Client: A tryptophan sits in a loop at one end of this mostly helical site, on an ESAT-6-like protein from Mycolicibacterium duvalii.

The target is: MSTPAMPPPTGSTALTTDLELMVAIAGKTDARNEELRAMLGSFITAMSSVPASVWGGVAAARFREVVERWNGESVRLHAALARIAETIRDNERILREVAETHSQRIGSVAAAL

The starting minibinder, with 81 residues and two helices, is: GGALGELLGEPMKLVKEIVKEFKEARRIVEDFLEEMEEKEDDDDKKKKKKIRKELKALIKFMEEGAKKLKEILLDWIADVI

Predicted starting complex, target first:
């Protein structure tokens, strides 16, 4: 396999490796996000399962308020990580499409020789 | 490089707030347990002991969870960086 007429495909090979890394990072972000969602969900369930009748009154009401804030922050955390993964995927898609367009232009010039 | 840095800031802020809420929840439980110990109610000692055990287990569960939350976030940062 001899392609010495082409310069080293620095942008193509390095970009392909970077694009694969972006996909991997987005996937790991989703996996970590699911770990967080599952763990925080189990915590919310456990905290909400403590009977109010066990310790009622002002202390129980304040505890429930804190748990509600925790749940809200947990939902926002999940959404924030999901946005990061989607942003990475969107950027990867754009960069891949640009690279494919440039490769097609180069191939068309080479074929015309 | 600002957009990615801004996106990373939000998860870190939210984890800090979740840990802060955890400490507040722990303090509320601890204050309740202190108040329960100060009341004289000999007829309910067995129930008080059960309640104490359940709430202390909840505190420990939350402490272990807070550690795990931080670990998962740090692992994620290492994956991204």
């Amino acid at each position: 396999m001899s392609t010495p007429a082409m310069p080293p495909p620095t942008g193509s090979t390095a970009l392909t490796t970077d694009l694969e890394l972006m996909v991997a990072i987005a996937g790991k972000t989703d996996a970590r996000n699911e770990e967080l969602r599952a763990m925080l969900g189990s915590f919310i369930t456990a905290m909400s399962s403590v009977p109010a009748s066990v310790w009622g009154g002002v202390a129980a009401a304040r505890f429930r308020e804190v748990v509600e804030r925790w749940n809200g922050e947990s939902v926002r955390l999940h959404a924030a990580l999901a946005r990061i993964a989607e942003t990475i995927r969107d950027n990867e898609r754009i960069l891949r499409e640009v690279a494919e367009t440039h490769s097609q232009r180069i191939g068309s010039v080479a074929a015309a020789l | 490089g600002g957009a990615l840095g801004e996106l990373l800031g939000e998860p870190m802020k939210l984890v800090k707030e979740i840990v802060k809420e955890f400490k507040e929840a722990r303090r509320i439980v601890e204050d309740f347990l202190e108040e329960m110990e100060e009341k004289e109610d000999d007829d309910d000692k067995k129930k008080k002991k059960k309640i104490r055990k359940e709430l202390k287990a909840l505190i420990k569960f939350m402490e272990e969870g807070a550690k795990k939350l931080k670990e998962i976030l740090l692992d994620w940062i290492a994956d991204v960086i």

Consultant: Every structure and outcome here is computed, not measured. Each trial makes swaps in the best binder so far, the working design.

Client: The first trial takes leucine 14 to alanine, alanine 25 to isoleucine and phenylalanine 32 to proline. On the target, the leucine touches Arg76 and Leu77, the alanine Phe63, and the phenylalanine Trp55 and Ala59.

Consultant: Predicted binding is far weaker. Ala14 keeps only target Leu77, Ile25 shifts to Val66, and Pro32 keeps only Trp55. Lost packing, crowding or a proline-disrupted helix could each contribute.

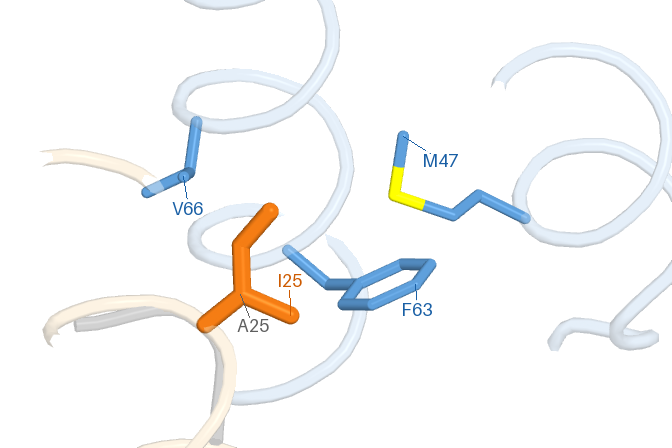
Alanine 25 to isoleucine, with the old side chain gray, the new one orange, and target Met47, Phe63 and Val66 blue. In every panel, a dashed line is a polar contact in that particular model; some don't hold up in repeat predictions, and the text doesn't count them.

Client: What about proline 11 to serine, glutamate 24 to tryptophan and arginine 27 to glutamate? Pro11 rests on target Leu81 and Ile84, Glu24 meets Val66, and Arg27 lies near the like-charged Arg62.

Consultant: By the model, this is much less likely to bind. It finds no reliable placement, so contacts cannot explain why.

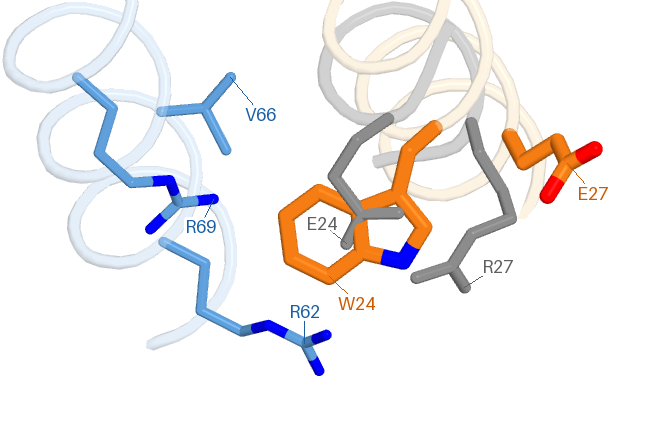
Glutamate 24 to tryptophan and arginine 27 to glutamate, overlaid on the earlier pose beside target Arg62, Val66 and Arg69.

Client: And phenylalanine 32 to leucine, aspartate 75 to glutamate and aspartate 79 to asparagine? Phe32 covers target Trp55 and Ala59, Asp75 touches Arg32, and Asp79 touches Lys28 while salt-bridging Arg32.

Consultant: Predicted binding weakens sharply. Leu32 loses target Ala59, and Asn79 loses the salt bridge, though Glu75 forms its own with Arg32. That may be a poor substitute for negative charge at 79.

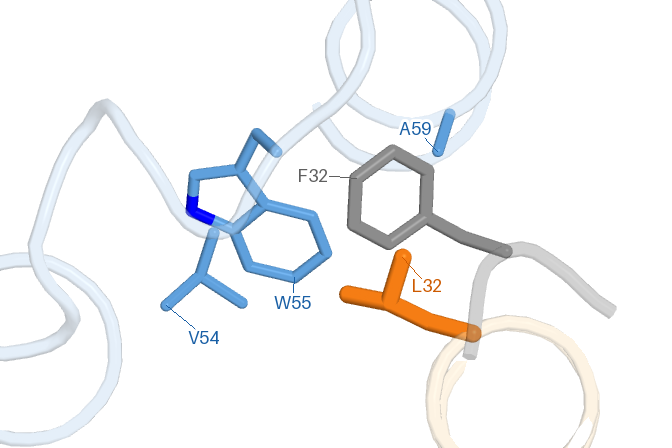
Phenylalanine 32 to leucine, beside target Val54, Trp55 and Ala59.

Client: What does alanine 25 to glycine do? The alanine sits against target Phe63.

Consultant: Predicted binding is stronger, and this becomes the working design. Gly25 only grazes target Phe63 and Val66, but binder Met62 now reaches Phe63, Glu21 reaches Trp70, and Asp75 salt-bridges Arg32. Removing the methyl may let the helices settle closer.

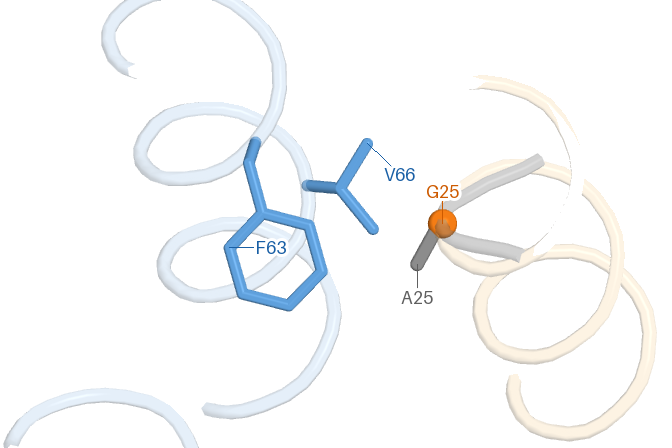
Alanine 25 to glycine, facing target Phe63 and Val66.

Client: Next come leucine 7 to glutamine, leucine 14 to isoleucine and aspartate 75 to lysine. Leu7 touches target Ile84, Leu14 touches Arg76 and Leu77, and Asp75 pairs with Arg32.

Consultant: The model rates this more likely to bind, so all three carry forward. Gln7 adds a hydrogen bond to target Thr87, and Ile14 adds Glu73. Binder Leu4 engages target Thr87 and Ile88, and Leu8 engages Ile84. This longer contact surface probably outweighs repulsion between Lys75 and target Arg32.

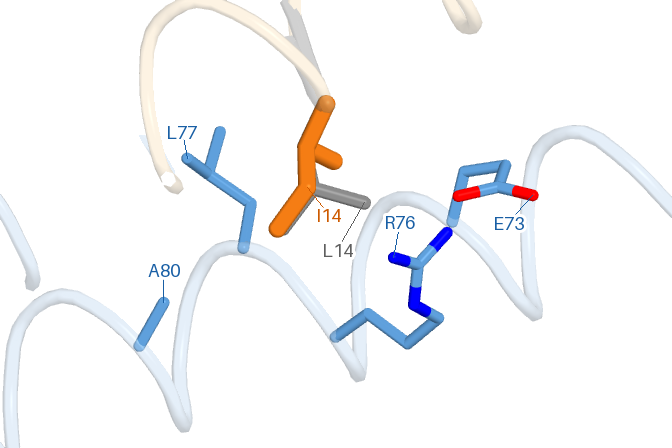
Leucine 14 to isoleucine, among target Glu73, Arg76, Leu77 and Ala80.

Client: How about glutamine 7 to valine, leucine 55 to methionine and aspartate 79 to leucine? Gln7 meets target Ile84 and Thr87, Leu55 meets Val54 and Trp55, and Asp79 meets Lys28 and Arg32.

Consultant: Much weaker binding is predicted. The hydrogen bond to target Thr87 and salt bridge to Arg32 disappear, Met55 loses target Val54, and binder Leu4 and Leu8 disengage. Nonpolar packing apparently cannot replace those polar links.

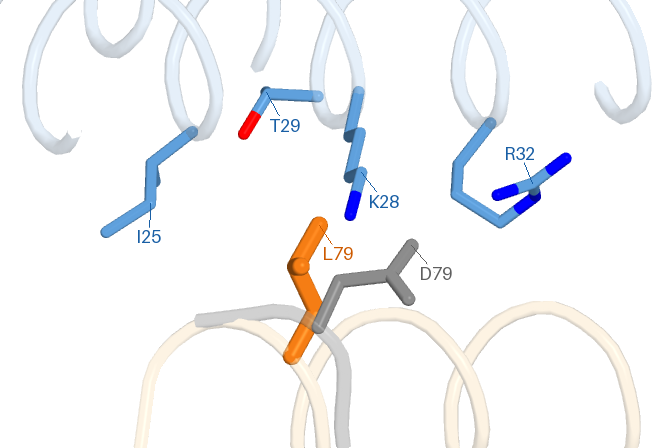
Aspartate 79 to leucine, near target Lys28 and Arg32.

Client: Consider glutamine 7 to leucine, isoleucine 72 to asparagine and valine 80 to isoleucine. Gln7 bonds to target Thr87, Ile72 lies across Glu35, Leu36 and Met39, and Val80 touches Ile25.

Consultant: Predicted binding is weaker. Ile80 retains target Ile25, but Asn72 keeps only Leu36, and Leu7 merely brushes Ile84. With binder Leu4 and Leu8 detached again, both helices seem to lose grip.

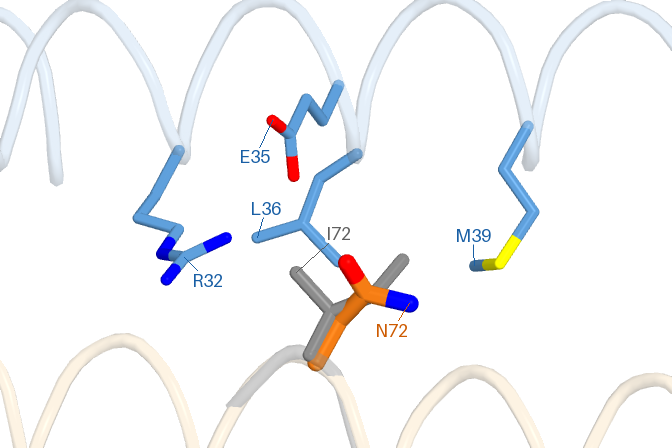
Isoleucine 72 to asparagine, beside target Glu35, Leu36 and Met39.

Client: And glutamate 17 to arginine? The glutamate salt-bridges target Arg76 but sits against the negative Glu73.

Consultant: Predicted binding is about the same, so the working design stands. Arg17 pairs with target Glu73 instead, while binder Glu10 loses its bridge to Arg76. The gains and losses plausibly cancel.

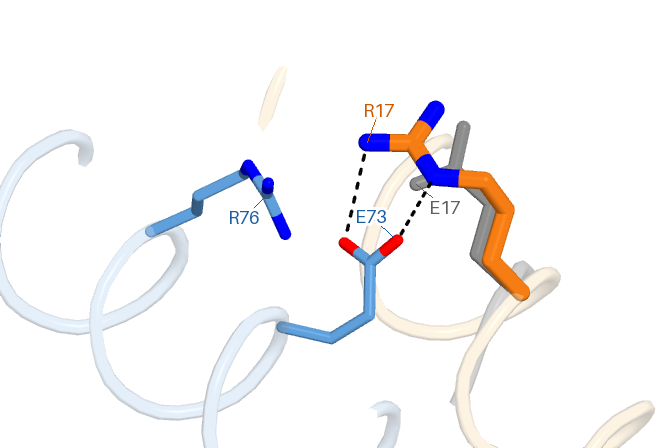
Glutamate 17 to arginine, with target Glu73 and Arg76.

Client: What of proline 11 to alanine, lysine 68 to asparagine and tryptophan 76 to leucine? Pro11 and Trp76 share target Leu81 and Ile84. Trp76 also touches Arg32 and hydrogen-bonds to Thr29, while Lys68 touches Met39.

Consultant: It is less likely to bind, by the model. Leu76 reaches only target Thr29, and Ala11 and Asn68 make faint contact. The smaller side chains probably leave hydrophobic surface uncovered.

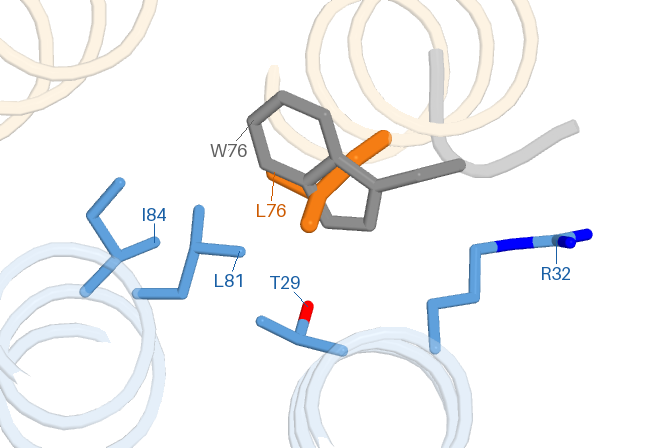
Tryptophan 76 to leucine, among target Thr29, Arg32, Leu81 and Ile84.

Client: Now phenylalanine 22 to methionine, leucine 55 to tyrosine and aspartate 79 to asparagine. Phe22 contacts target Trp70, Leu55 contacts Val54 and Trp55, and Asp79 bridges to Arg32.

Consultant: The prediction is for far weaker binding. Met22 adds target Phe43 and Tyr55 adds Val50, but binder Leu58 leaves Phe63, and Asn79 holds Arg32 by just a hydrogen bond. The missing charge is a likely cause, perhaps alongside tyrosine's bulk.

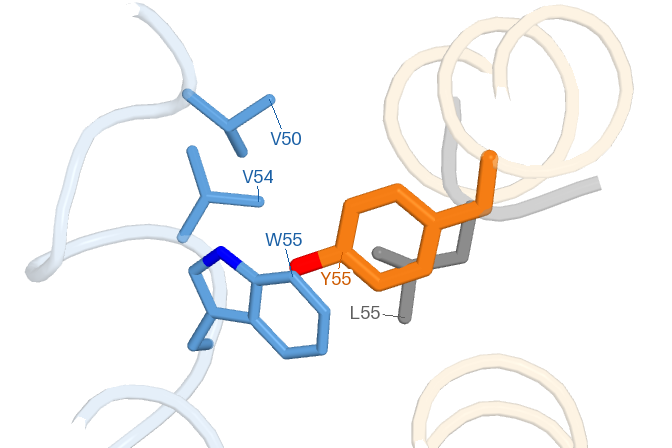
Leucine 55 to tyrosine, against target Val50, Val54 and Trp55.

Client: Take phenylalanine 22 to isoleucine, phenylalanine 32 to leucine and phenylalanine 61 to leucine. Phe22 meets target Trp70, Phe32 meets Trp55 and Ala59, and Phe61 spans Phe43, Ala46 and Met47.

Consultant: Predicted binding hardly moves, and the swaps are dropped. Ile22 adds target Phe43, Leu32 keeps only Trp55, and Leu61 only Met47. Aliphatic side chains seem adequate here, suggesting that Leu32 is not the main problem in its earlier trial.

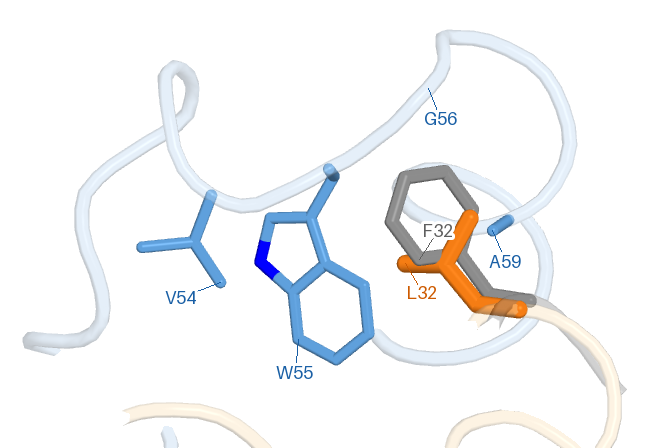
Phenylalanine 32 to leucine, near target Val54, Trp55, Gly56 and Ala59.

Client: What follows from glutamate 21 to lysine, glutamate 24 to serine and aspartate 79 to glutamate? Glu21 pairs with target Arg69, Glu24 touches Val66, and Asp79 pairs with Arg32.

Consultant: The model finds it about equally likely to bind, so nothing is kept. Lys21 loses the bridge but rests on target Arg69 and Trp70, and Ser24 skims Val66. Glu79 preserves the bridge to target Arg32, so charge there seems to matter more than length.

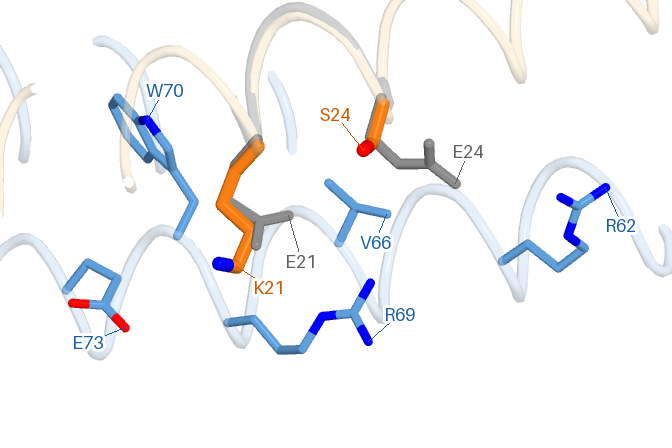
Glutamate 21 to lysine and glutamate 24 to serine, facing target Val66, Arg69 and Trp70.

Client: And glutamine 7 to glutamate, glutamate 17 to lysine and tryptophan 76 to asparagine? Gln7 contacts target Ile84 and Thr87, Glu17 contacts Glu73 and Arg76, and Trp76 spans Thr29, Arg32, Leu81 and Ile84.

Consultant: Predicted binding is much weaker. Glu7 and Asn76 keep the hydrogen bonds to target Thr87 and Thr29, but neither covers Leu81 or Ile84. Lys17 touches only target Glu73. Hydrogen bonds without the hydrophobic packing appear insufficient.

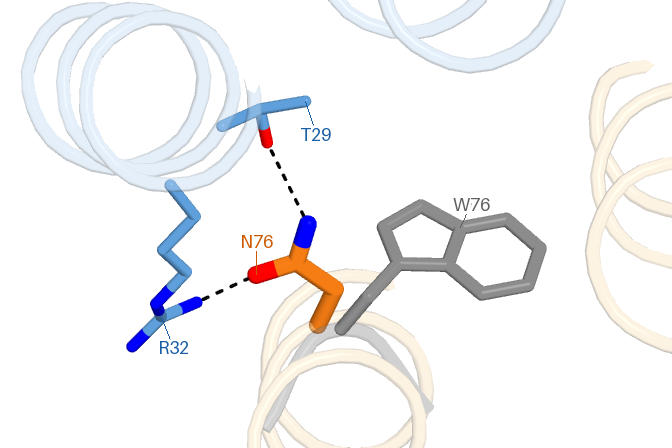
Tryptophan 76 to asparagine near target Thr29 and Arg32, with the old binder overlaid on the new pose.

Client: How does glutamate 21 to alanine fare? The glutamate salt-bridges target Arg69.

Consultant: Predicted binding holds roughly level, and Glu21 stays. Ala21 touches target Trp70, while binder Glu24 takes over the Arg69 bridge, which may compensate.

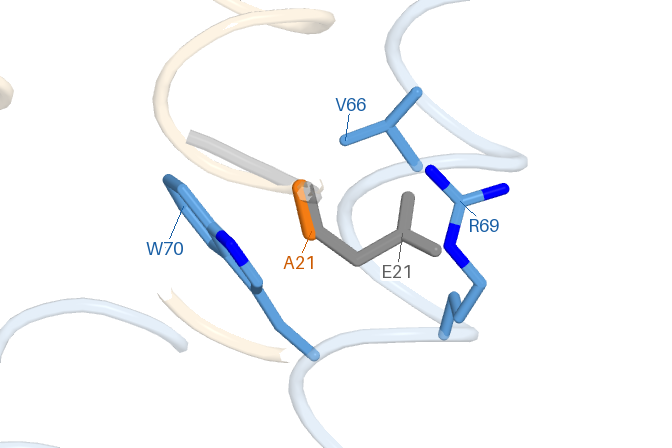
Glutamate 21 to alanine, beside target Val66, Arg69 and Trp70.

Client: Then phenylalanine 22 to methionine, isoleucine 51 to arginine and leucine 58 to methionine? Phe22 touches target Trp70, Ile51 touches Val54, and Leu58 touches Met47, Val50 and Phe63.

Consultant: Stronger binding is predicted, and all three join the working design. Met22 adds target Phe43, Arg51 hydrogen-bonds to the backbone of Val54, and Met58 trades Met47 for Trp55. Flexible methionines may fit the aromatic surface while arginine secures the loop, though no swap is isolated.

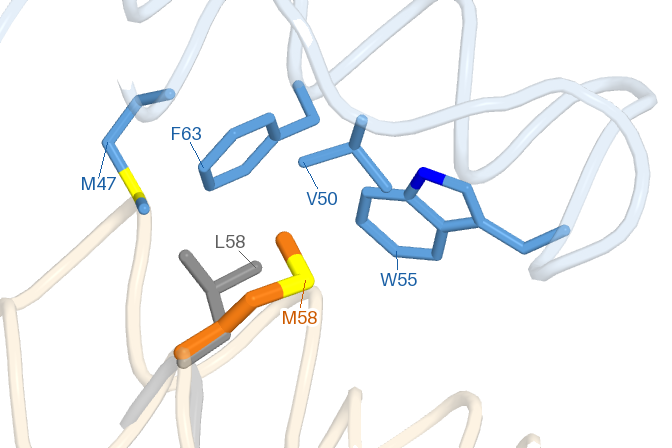
Leucine 58 to methionine, among target Met47, Val50, Trp55 and Phe63.

Client: What about leucine 4 to arginine, valine 29 to leucine and aspartate 79 to glutamine? Leu4 lies on target Thr87 and Ile88, Val29 on Trp55 and Phe63, and Asp79 bridges to Arg32.

Consultant: This is less likely to bind, by the model. Leu29 keeps the same partners, but Arg4 finds no lasting contact, and Gln79 reduces the salt bridge to a hydrogen bond. Either loss could be responsible.

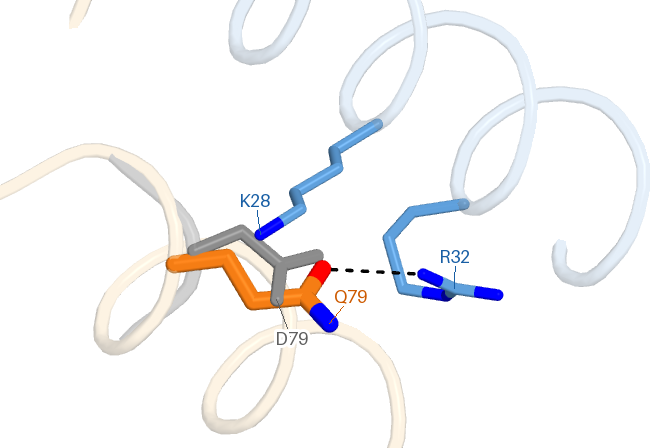
Aspartate 79 to glutamine, with target Lys28 and Arg32.

Client: And glutamate 34 to lysine? The glutamate has no consistent target partner.

Consultant: Predicted binding is essentially unchanged, and the swap is not adopted. Binder Arg51 gains a hydrogen bond to target Ser53's backbone, but Lys34 is probably too distant to matter.

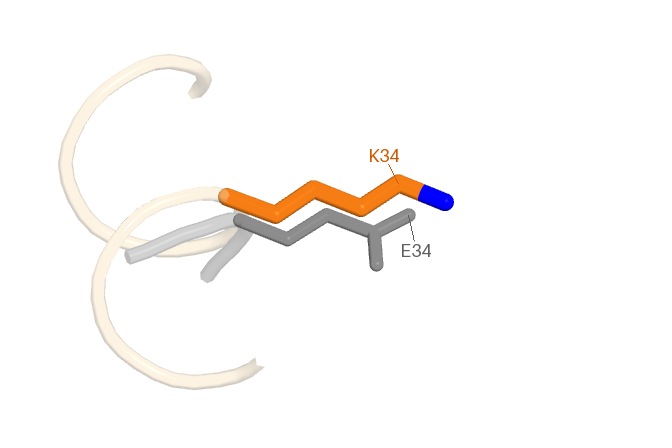
Glutamate 34 to lysine, with no target residue near enough to draw.

Client: Which design comes out best overall?

Consultant: The one carrying Gln7, Ile14, Met22, Gly25, Arg51, Met58 and Lys75. Its predicted binding is far stronger than the start's, and its interface is modelled with confidence.

Its sequence is: GGALGEQLGEPMKIVKEIVKEMKEGRRIVEDFLEEMEEKEDDDDKKKKKKRRKELKAMIKFMEEGAKKLKEILLKWIADVI

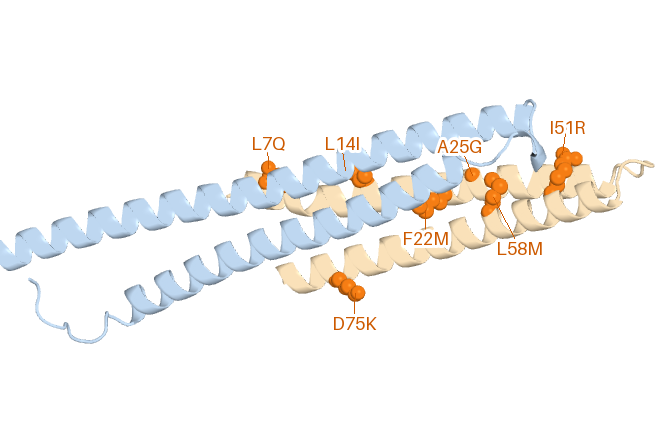
The final complex, with the target pale blue, the binder pale orange, and side chains that differ from the start as orange spheres.

Client: So what does this target want from a binder?

Consultant: The predictions favor a long hydrophobic face with a few polar anchors, though most swaps come in groups, so individual roles are inferred.

At one end, they favor a large ring at binder 76, reaching from target Thr29 to Leu81 and Ile84, and aspartate or glutamate at 79 for target Arg32. Nearby, binder Leu4, Leu8, Pro11, Ile14 and Ile72 supply packing, and Gln7 bonds to target Thr87.

Toward the loop, they favor nonpolar side chains at binder 22, 29, 32, 55, 58 and 61 around target Phe43, Trp55, Phe63 and Trp70, with arginine at 51 for the loop backbone. Glycine at 25 is the only swap shown to help by itself. The charges at binder 17, 21 and 34 can vary.

Avoid neutralizing binder 79, shrinking 76, or replacing Pro11 or Leu55, since every trial doing so has weaker predicted binding. Bulk at 25, proline at 32 and a polar side chain at 72 are also suspect.